User: The target is a sulfurtransferase from Rhodopseudomonas.

Target sequence: MTVKPISALEAHRLVAEGAVLIDIRERHEIAREHIDGAVAMPLTAFNSADLQAARGRKAIFFCHSGARTRMYSGQIAAKAQGVCEAAYAISGGILAWRKAGFETVKGPERPGLLKRLFGGKKDS

Starting binder: QNYSGYSKKEKVKVYINSLRDLSLGEFDESADEFYQWTKDEYSLDDIKELFKEEGMTKYFKMYIESIRPYLQ

Predicted starting complex, target first:
């Protein structure tokens, strides 16, 4: 089994037909923004996780930009093998999903690296 | 770490160097932020040179992969 890259538009269509979205991002990323109904399965927890929610279904994996799903496509394919009907990845990740106009859920604001590095004030 | 008084260019270099300490998820998210923060003032060629000056050439390739959805 291989992980087939697909567009956000095709991913959205497949979800309407019964495919399951699987978010491989870390928990802090999911908390900041996620796709409602996606199954959280951080790549860092992949070895201990199971794909019961995707059994017999088309599974559509995504990350932030598509970089991690491309980089780790072999590990994703191995995880989906014998469980999922087929494995896909959203080309461009949640960024492409949002750019295509599809809904996301925004969580509480969390400081990014800019704020962590430069957000302190020292003029008191 | 106190960066008050640093120019934007100096802060950009600090940011670039900080990328080596990140997990892949943190990197990917930070790459998006960094692109938005720098795109109006720095070309990709400028950014590539800054990564090189900081000894971060291999991370520039990761950066490009993370921002590929914005590139055409």
């Amino acid at each position: 089994m291989t992980v087939k890259p697909i567009s956000a538009l095709e991913a959205h269509r497949l979800v309407a037909e019964g495919a399951v979205l699987i978010d491989i991002r870390e928990r802090h990323e999911i908390a900041r923004e996620h796709i409602d109904g996606a199954v959280a399965m951080p790549l860092t927890a992949f070895n201990s996780a199971d794909l019961q929610a995707a059994r017999g279904r088309k599974a559509i994996f995504f990350c932030h930009s598509g970089a991690r799903t491309r980089m780790y496509s072999g590990q994703i394919a191995a995880k989906a093998q014998g469980v999922c009907e087929a494995a896909y990845a959203i080309s461009g990740g949640i960024l492409a999903w949002r750019k295509a106009g599809f809904e996301t859920v925004k969580g509480p604001e969390r400081p990014g690296l800019l704020k962590r590095l430069f957000g302190g004030k020292k003029d008191s | 770490q106190n960066y008050s008084g640093y120019s934007k260019k100096e802060k950009v270099k600090v940011y670039i160097n900080s990328l080596r300490d990140l997990s892949l998820g943190e990197f990917d998210e930070s790459a998006d932020e960094f692109y938005q923060w720098t795109k109006d003032e720095y070309s990709l060629d400028d950014i590539k040179e800054l990564f090189k000056e900081e000894g971060m050439t291999k991370y520039f390739k990761m950066y490009i992969e993370s921002i590929r959805p914005y590139l055409q």

Each outcome is computed from the interface of a predicted structure; nothing is measured.

What happens with glutamate in place of the binder's Gly25?

Expert: This mutation is predicted to diminish binding, so it is dropped. Gly25, in helix 2, only grazes the target. Glutamate presses against target Glu26, His28 and Glu29, and binder Ser23 loses its hydrogen bond to target Glu26. Crowding and repulsion between acids are plausible causes.

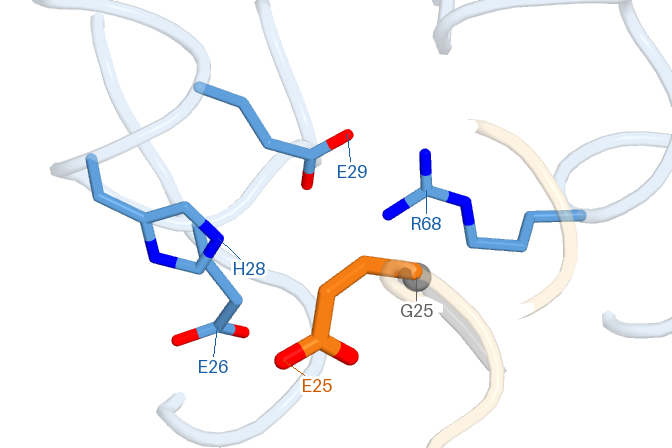
Glutamate (orange) in place of Gly25 (gray), with target Glu26, His28, Glu29 and Arg68 in blue. The close-ups each come from a single predicted structure, whose polar contacts are dashed; a bond that most other predictions lack is treated as absent in the text.

User: What about glutamine in place of Asp28?

Expert: Predicted binding diminishes, and aspartate stays. From helix 2, both side chains touch target His64 and hydrogen-bond to target Ser65. Neutral glutamine, however, gives up the salt bridge with target Arg68, suggesting that the charge matters.

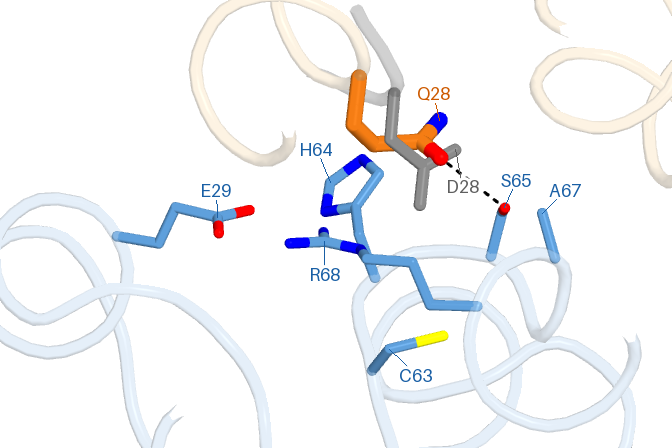
Glutamine in place of Asp28, with target His64, Ser65 and Arg68.

User: And threonine in place of Ser23?

Expert: Binding is predicted to stay about the same, so serine remains. Either hydroxyl at this loop position can hydrogen-bond to target Glu26, and the added methyl group brings no evident benefit.

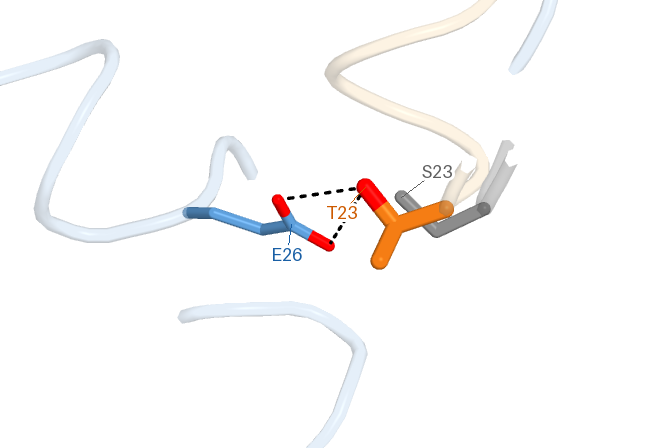
Threonine in place of Ser23, with target Glu26.

User: How does aspartate in place of Glu65 fare?

Expert: It leaves predicted binding essentially unchanged and is not adopted. The shorter acid in helix 4 keeps the salt bridge and backbone hydrogen bond with target Arg70, and adds contact with target Ala67. Either length seems to serve.

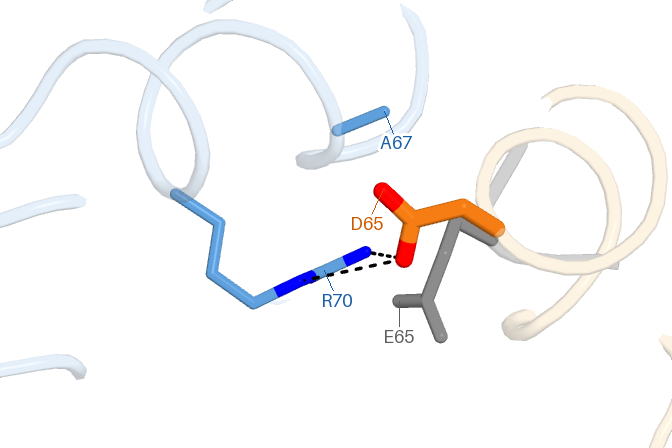
Aspartate in place of Glu65, with target Ala67 and Arg70.

User: What does asparagine in place of Asp45 do?

Expert: No real change in binding is predicted, and aspartate stays. This helix 3 position makes no lasting contact with the target in either form.

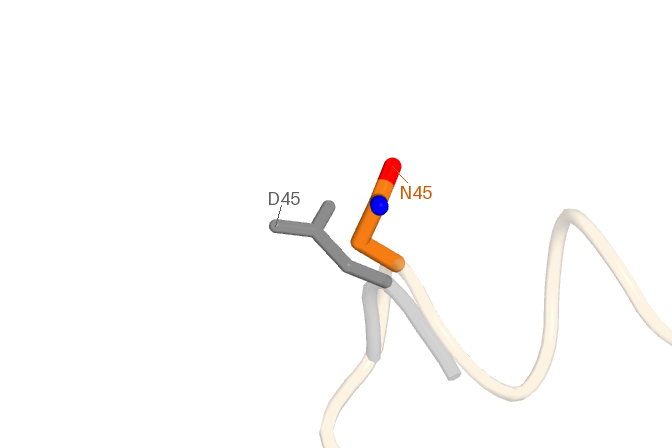
Asparagine in place of Asp45, with no target residue close enough to draw.

User: What if a candidate has tryptophan in place of Leu24?

Expert: Predicted binding holds roughly level, so the candidate is set aside. Leucine, in helix 2, rests against target Arg68 and Tyr72, whereas tryptophan meets target Ala67, Arg68 and Met71. Binder Ser23 and Asp32 lose their hydrogen bonds to the target, which may offset the new packing.

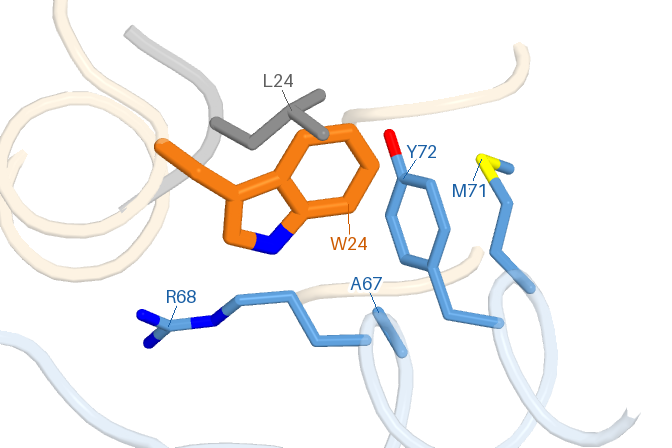
Tryptophan in place of Leu24, with target Ala67, Arg68, Met71 and Tyr72.

User: And arginine in place of Leu24?

Expert: Arginine is predicted to boost binding, and this candidate becomes the working design. Its own contacts do not explain why: it leaves target Tyr72 and lies against target Arg68 despite their like charges.

Elsewhere, binder Ser18 gains contact with target Leu113, and binder Gly25 gains a backbone hydrogen bond to target Glu26. Binder Glu65 switches its backbone hydrogen bond from target Arg70 to target Ser65, which loses its bond to binder Asp28. The benefit may come from this wider adjustment.

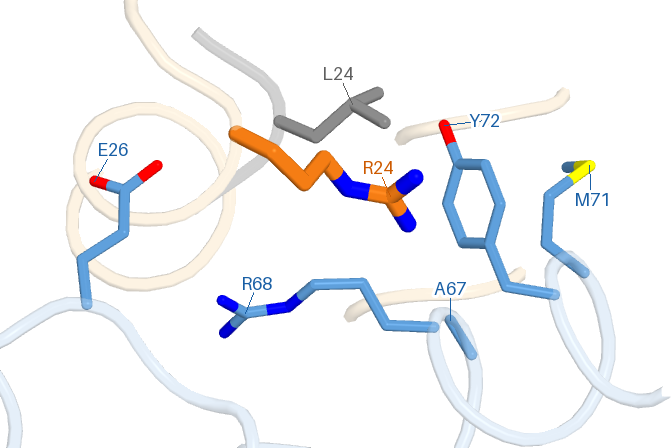
Arginine in place of Leu24, with target Glu26, Arg68 and Tyr72.

User: What about isoleucine in place of Arg24?

Expert: That is predicted to diminish binding sharply, so arginine is retained. Isoleucine touches target Arg68 and Tyr72, as leucine did. The contacts just gained by binder Ser18 and Gly25 disappear, as does the hydrogen bond from binder Glu29 to target His28. This supports the idea that arginine acts through the surrounding interface.

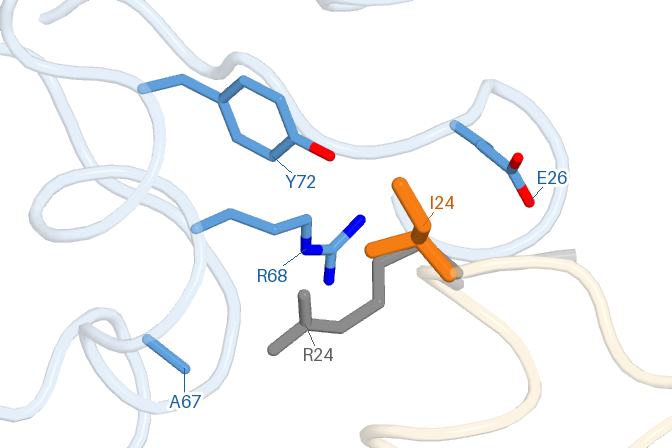
Isoleucine in place of Arg24, with target Glu26, Arg68 and Tyr72.

User: How does glutamate in place of Asp32 compare?

Expert: It is predicted to diminish binding and is discarded. Aspartate, in helix 2, touches target His64. Glutamate hydrogen-bonds to that histidine, reaches target Leu95 and forms a salt bridge with target Arg98. Binder Glu29 loses its hydrogen bond to target His28, but the contacts do not clearly explain the decline.

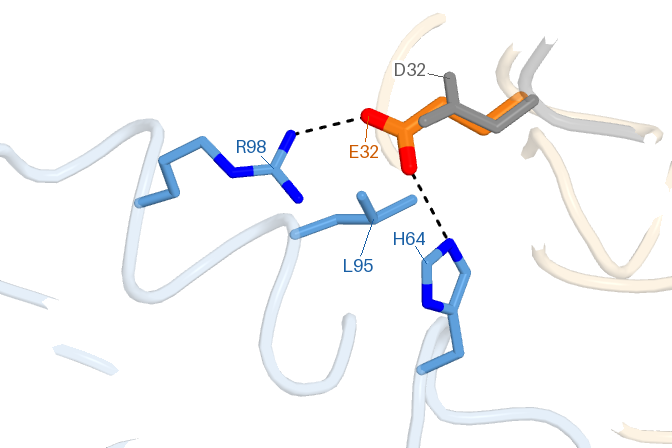
Glutamate in place of Asp32, with target His64, Leu95 and Arg98.

User: What comes of tyrosine in place of the binder's Glu26?

Expert: A boost in binding is predicted, and Tyr26 joins Arg24 in the working design. The helix 2 glutamate only brushes target Glu26 and His28, while tyrosine settles against His28. The ring probably offers a better packing surface, and removing a negative charge near target Glu26 may also help.

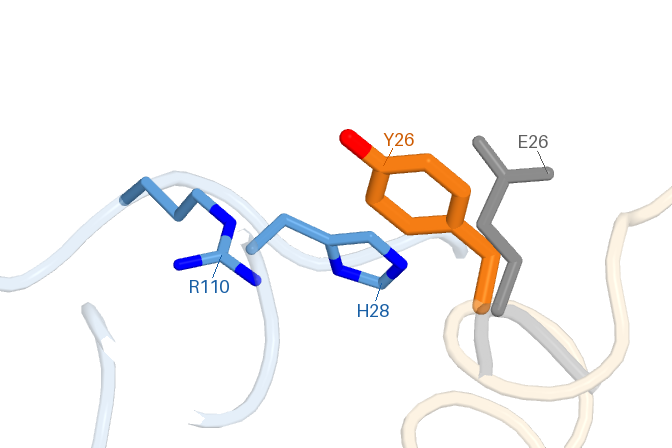
Tyrosine in place of binder Glu26, with target His28 and Arg110.

User: And alanine in place of Ser30?

Expert: Predicted binding diminishes greatly, so serine stays. In helix 2, serine touches target Leu113, whereas alanine meets target His28 in a shifted pose. Binder Ser18 also leaves Leu113, and binder Ser23 and Gly25 lose their hydrogen bonds to target Glu26. Why removing a hydroxyl moves so much is unclear.

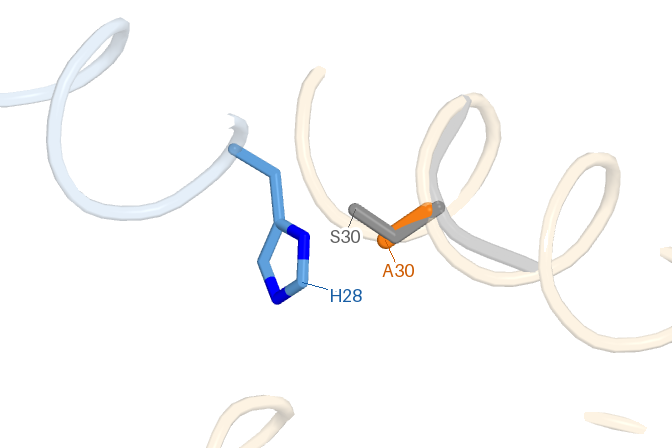
Alanine in place of Ser30, with target His28 and the old binder laid onto the new pose.

User: What happens with proline in place of Tyr15?

Expert: This candidate is predicted to diminish binding severely and is dropped. Tyrosine, in helix 1, lies against target Leu113, Leu114 and Leu117. With proline, the binder cannot be placed reliably, so its contacts are unknown. Proline probably both removes hydrophobic packing and disturbs the helix.

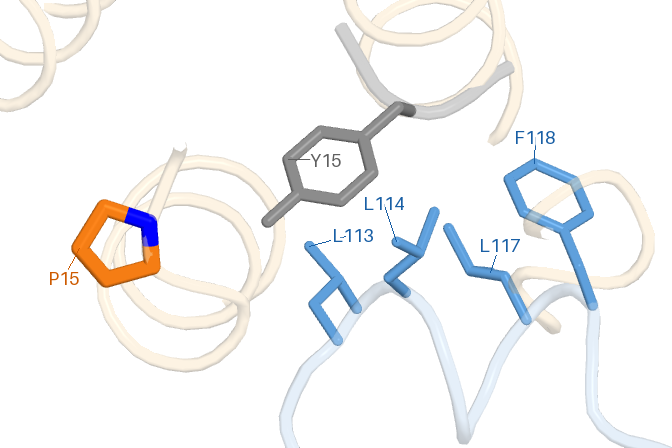
Proline in place of Tyr15, laid onto the earlier pose, with target Leu113, Leu114, Leu117 and Phe118.

User: What about isoleucine in place of Glu65?

Expert: Binding is expected to diminish, and glutamate is kept. The backbone hydrogen bond to target Ser65 survives, but a hydrocarbon side chain cannot form the salt bridge with target Arg70, which is the likely cost.

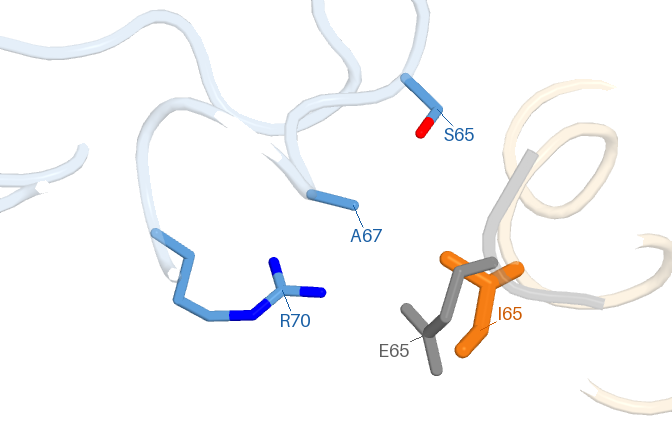
Isoleucine in place of Glu65, with target Ser65, Ala67 and Arg70.

User: How does aspartate in place of the binder's Glu29 fare?

Expert: It is predicted to diminish binding greatly and is not carried forward. From helix 2, glutamate forms salt bridges with target Arg32 and Arg110. Aspartate keeps Arg32 and hydrogen-bonds to target His64, but loses Arg110. The pose shifts, creating some contacts while separating binder Tyr15 from target Leu114 and binder Ser23 from target Glu26. Reach appears to matter as well as charge.

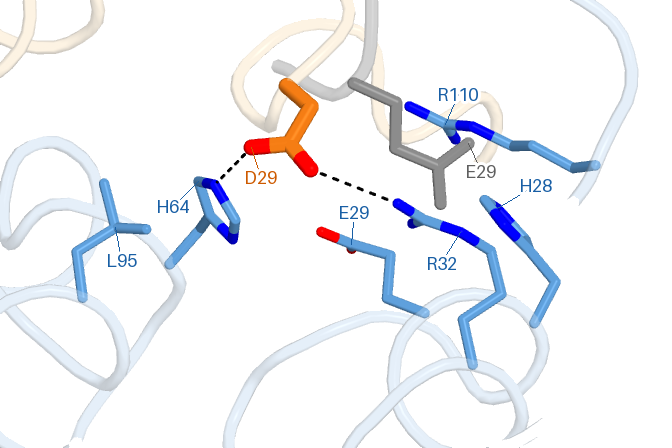
Aspartate in place of binder Glu29, with target Arg32, His64 and Arg110.

User: And tyrosine in place of that same Glu29?

Expert: Predicted binding again diminishes steeply, so glutamate remains. No dependable arrangement of the complex emerges. A bulky, neutral ring presumably cannot stand in for an acid paired with target Arg32 and Arg110.

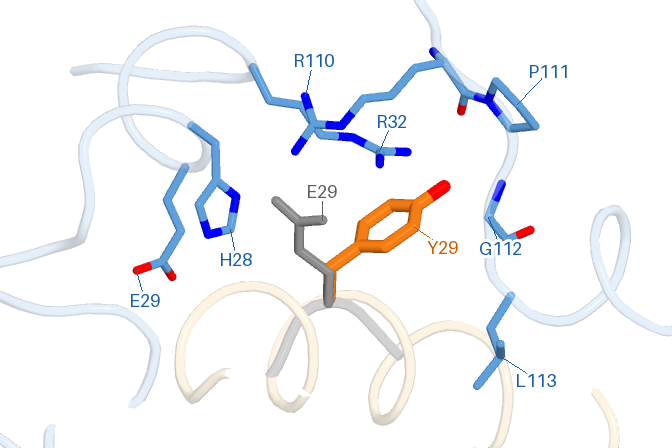
Tyrosine in place of binder Glu29, laid onto the earlier pose, with target His28, Arg32 and Arg110.

User: What does proline in place of Ser23 do?

Expert: The mutation is predicted to diminish binding substantially and is rejected. Serine hydrogen-bonds to target Glu26, while proline makes no persistent target contact. Since threonine kept that bond and was tolerated, the hydroxyl looks important, though proline may also distort the loop.

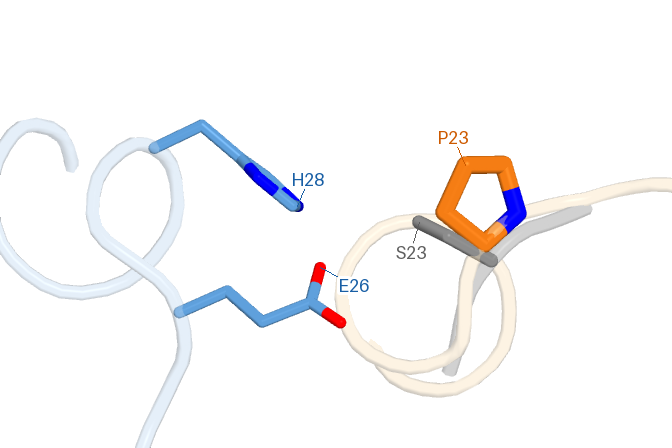
Proline in place of Ser23, with target Glu26 and His28.

User: What about tryptophan in place of Leu22?

Expert: Greatly diminished binding is predicted, so leucine stays. This loop leucine only skims target Leu113. Tryptophan rests on target Leu117, and binder Ser18 loses contact with Leu113. The large ring may disrupt the neighboring fit.

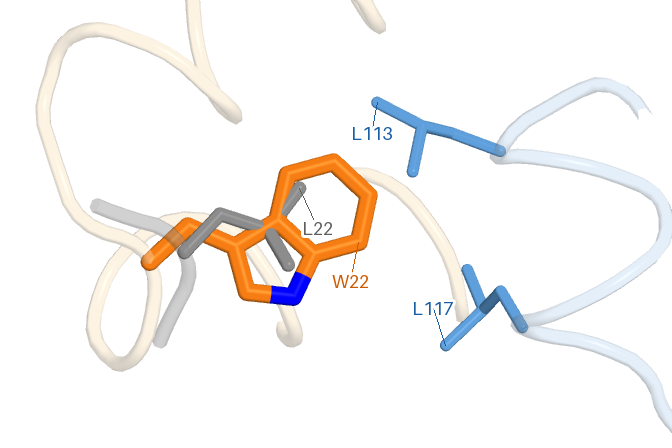
Tryptophan in place of Leu22, with target Leu113 and Leu117.

User: And lysine in place of Gly25?

Expert: Lysine is predicted to diminish binding sharply and is left out. The backbone hydrogen bond moves from target Glu26 to target His28, binder Ser23 loses its bond to Glu26, and binder Arg24 parts from target Arg68. With both glutamate and lysine faring poorly here, limited room is a likelier explanation than charge alone.

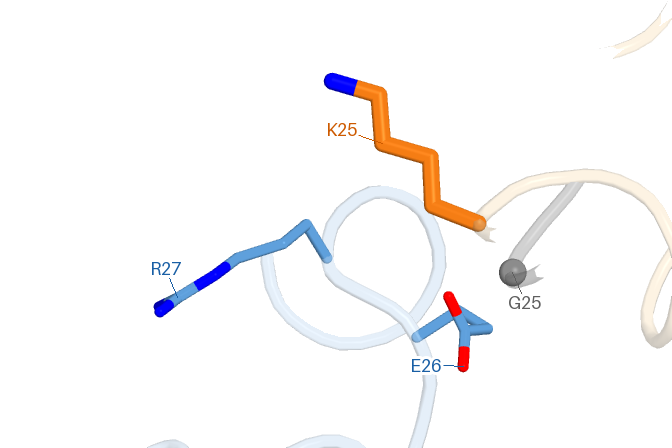
Lysine in place of Gly25, with target Glu26 and Arg27 and the old binder laid onto the new pose.

User: How does phenylalanine in place of Glu65 compare?

Expert: It is predicted to diminish binding, leaving the working design as it is. Like isoleucine, it keeps the backbone hydrogen bond to target Ser65 but forfeits the salt bridge with target Arg70. Together with the tolerated aspartate, this points to a preference for negative charge.

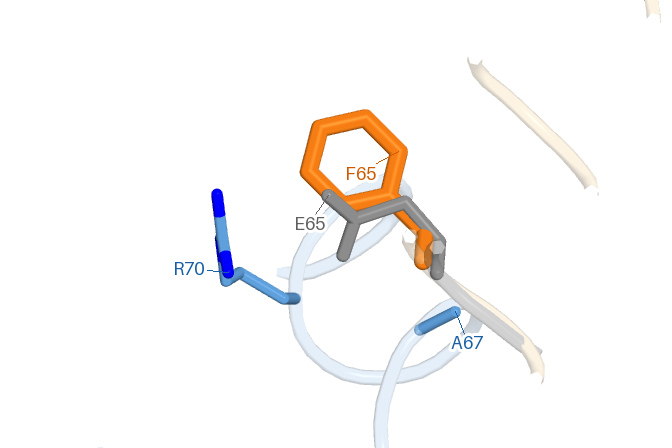
Phenylalanine in place of Glu65, with target Ala67 and Arg70.

User: Which design is best overall?

Expert: It is the one with arginine in place of Leu24 and tyrosine in place of Glu26. Together, these mutations are predicted to boost binding greatly over the start, and the interface is modelled with confidence.

Final binder: QNYSGYSKKEKVKVYINSLRDLSRGYFDESADEFYQWTKDEYSLDDIKELFKEEGMTKYFKMYIESIRPYLQ

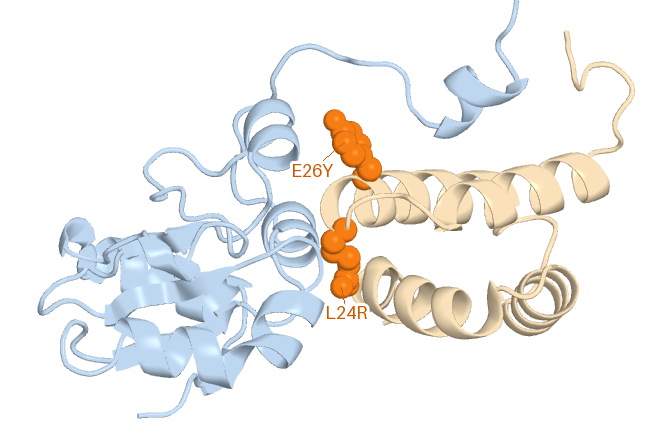
The final complex, with the target pale blue, the binder pale orange and the side chains that differ from the start as orange spheres.

User: What does this target want from a binder?

Expert: The predictions favor acids facing the target's arginines: binder Asp28 with Arg68, binder Glu29 with Arg32 and Arg110, and either acid at binder position 65 with Arg70. Length matters in helix 2, where glutamate is preferred at 29 and aspartate at 32.

Around target Glu26 and His28, they favor a small hydroxyl side chain at binder position 23, glycine at 25 and tyrosine at 26. Arginine at 24 outperforms the hydrophobic residues tried, possibly indirectly.

The target's hydrophobic Leu113, Leu114, Leu117 and Phe118 are covered by binder residues including Val14, Tyr15, Ser18, Ser30, Glu33 and Trp37. Of these, only Tyr15 and Ser30 are varied, and the predictions favor keeping both.

They argue against proline at binder positions 15 and 23, tryptophan at 22, long charged side chains at 25, alanine at 30, and neutral replacements for the salt-bridging acids. Added contacts alone do not assure better predicted binding, especially when existing ones are displaced.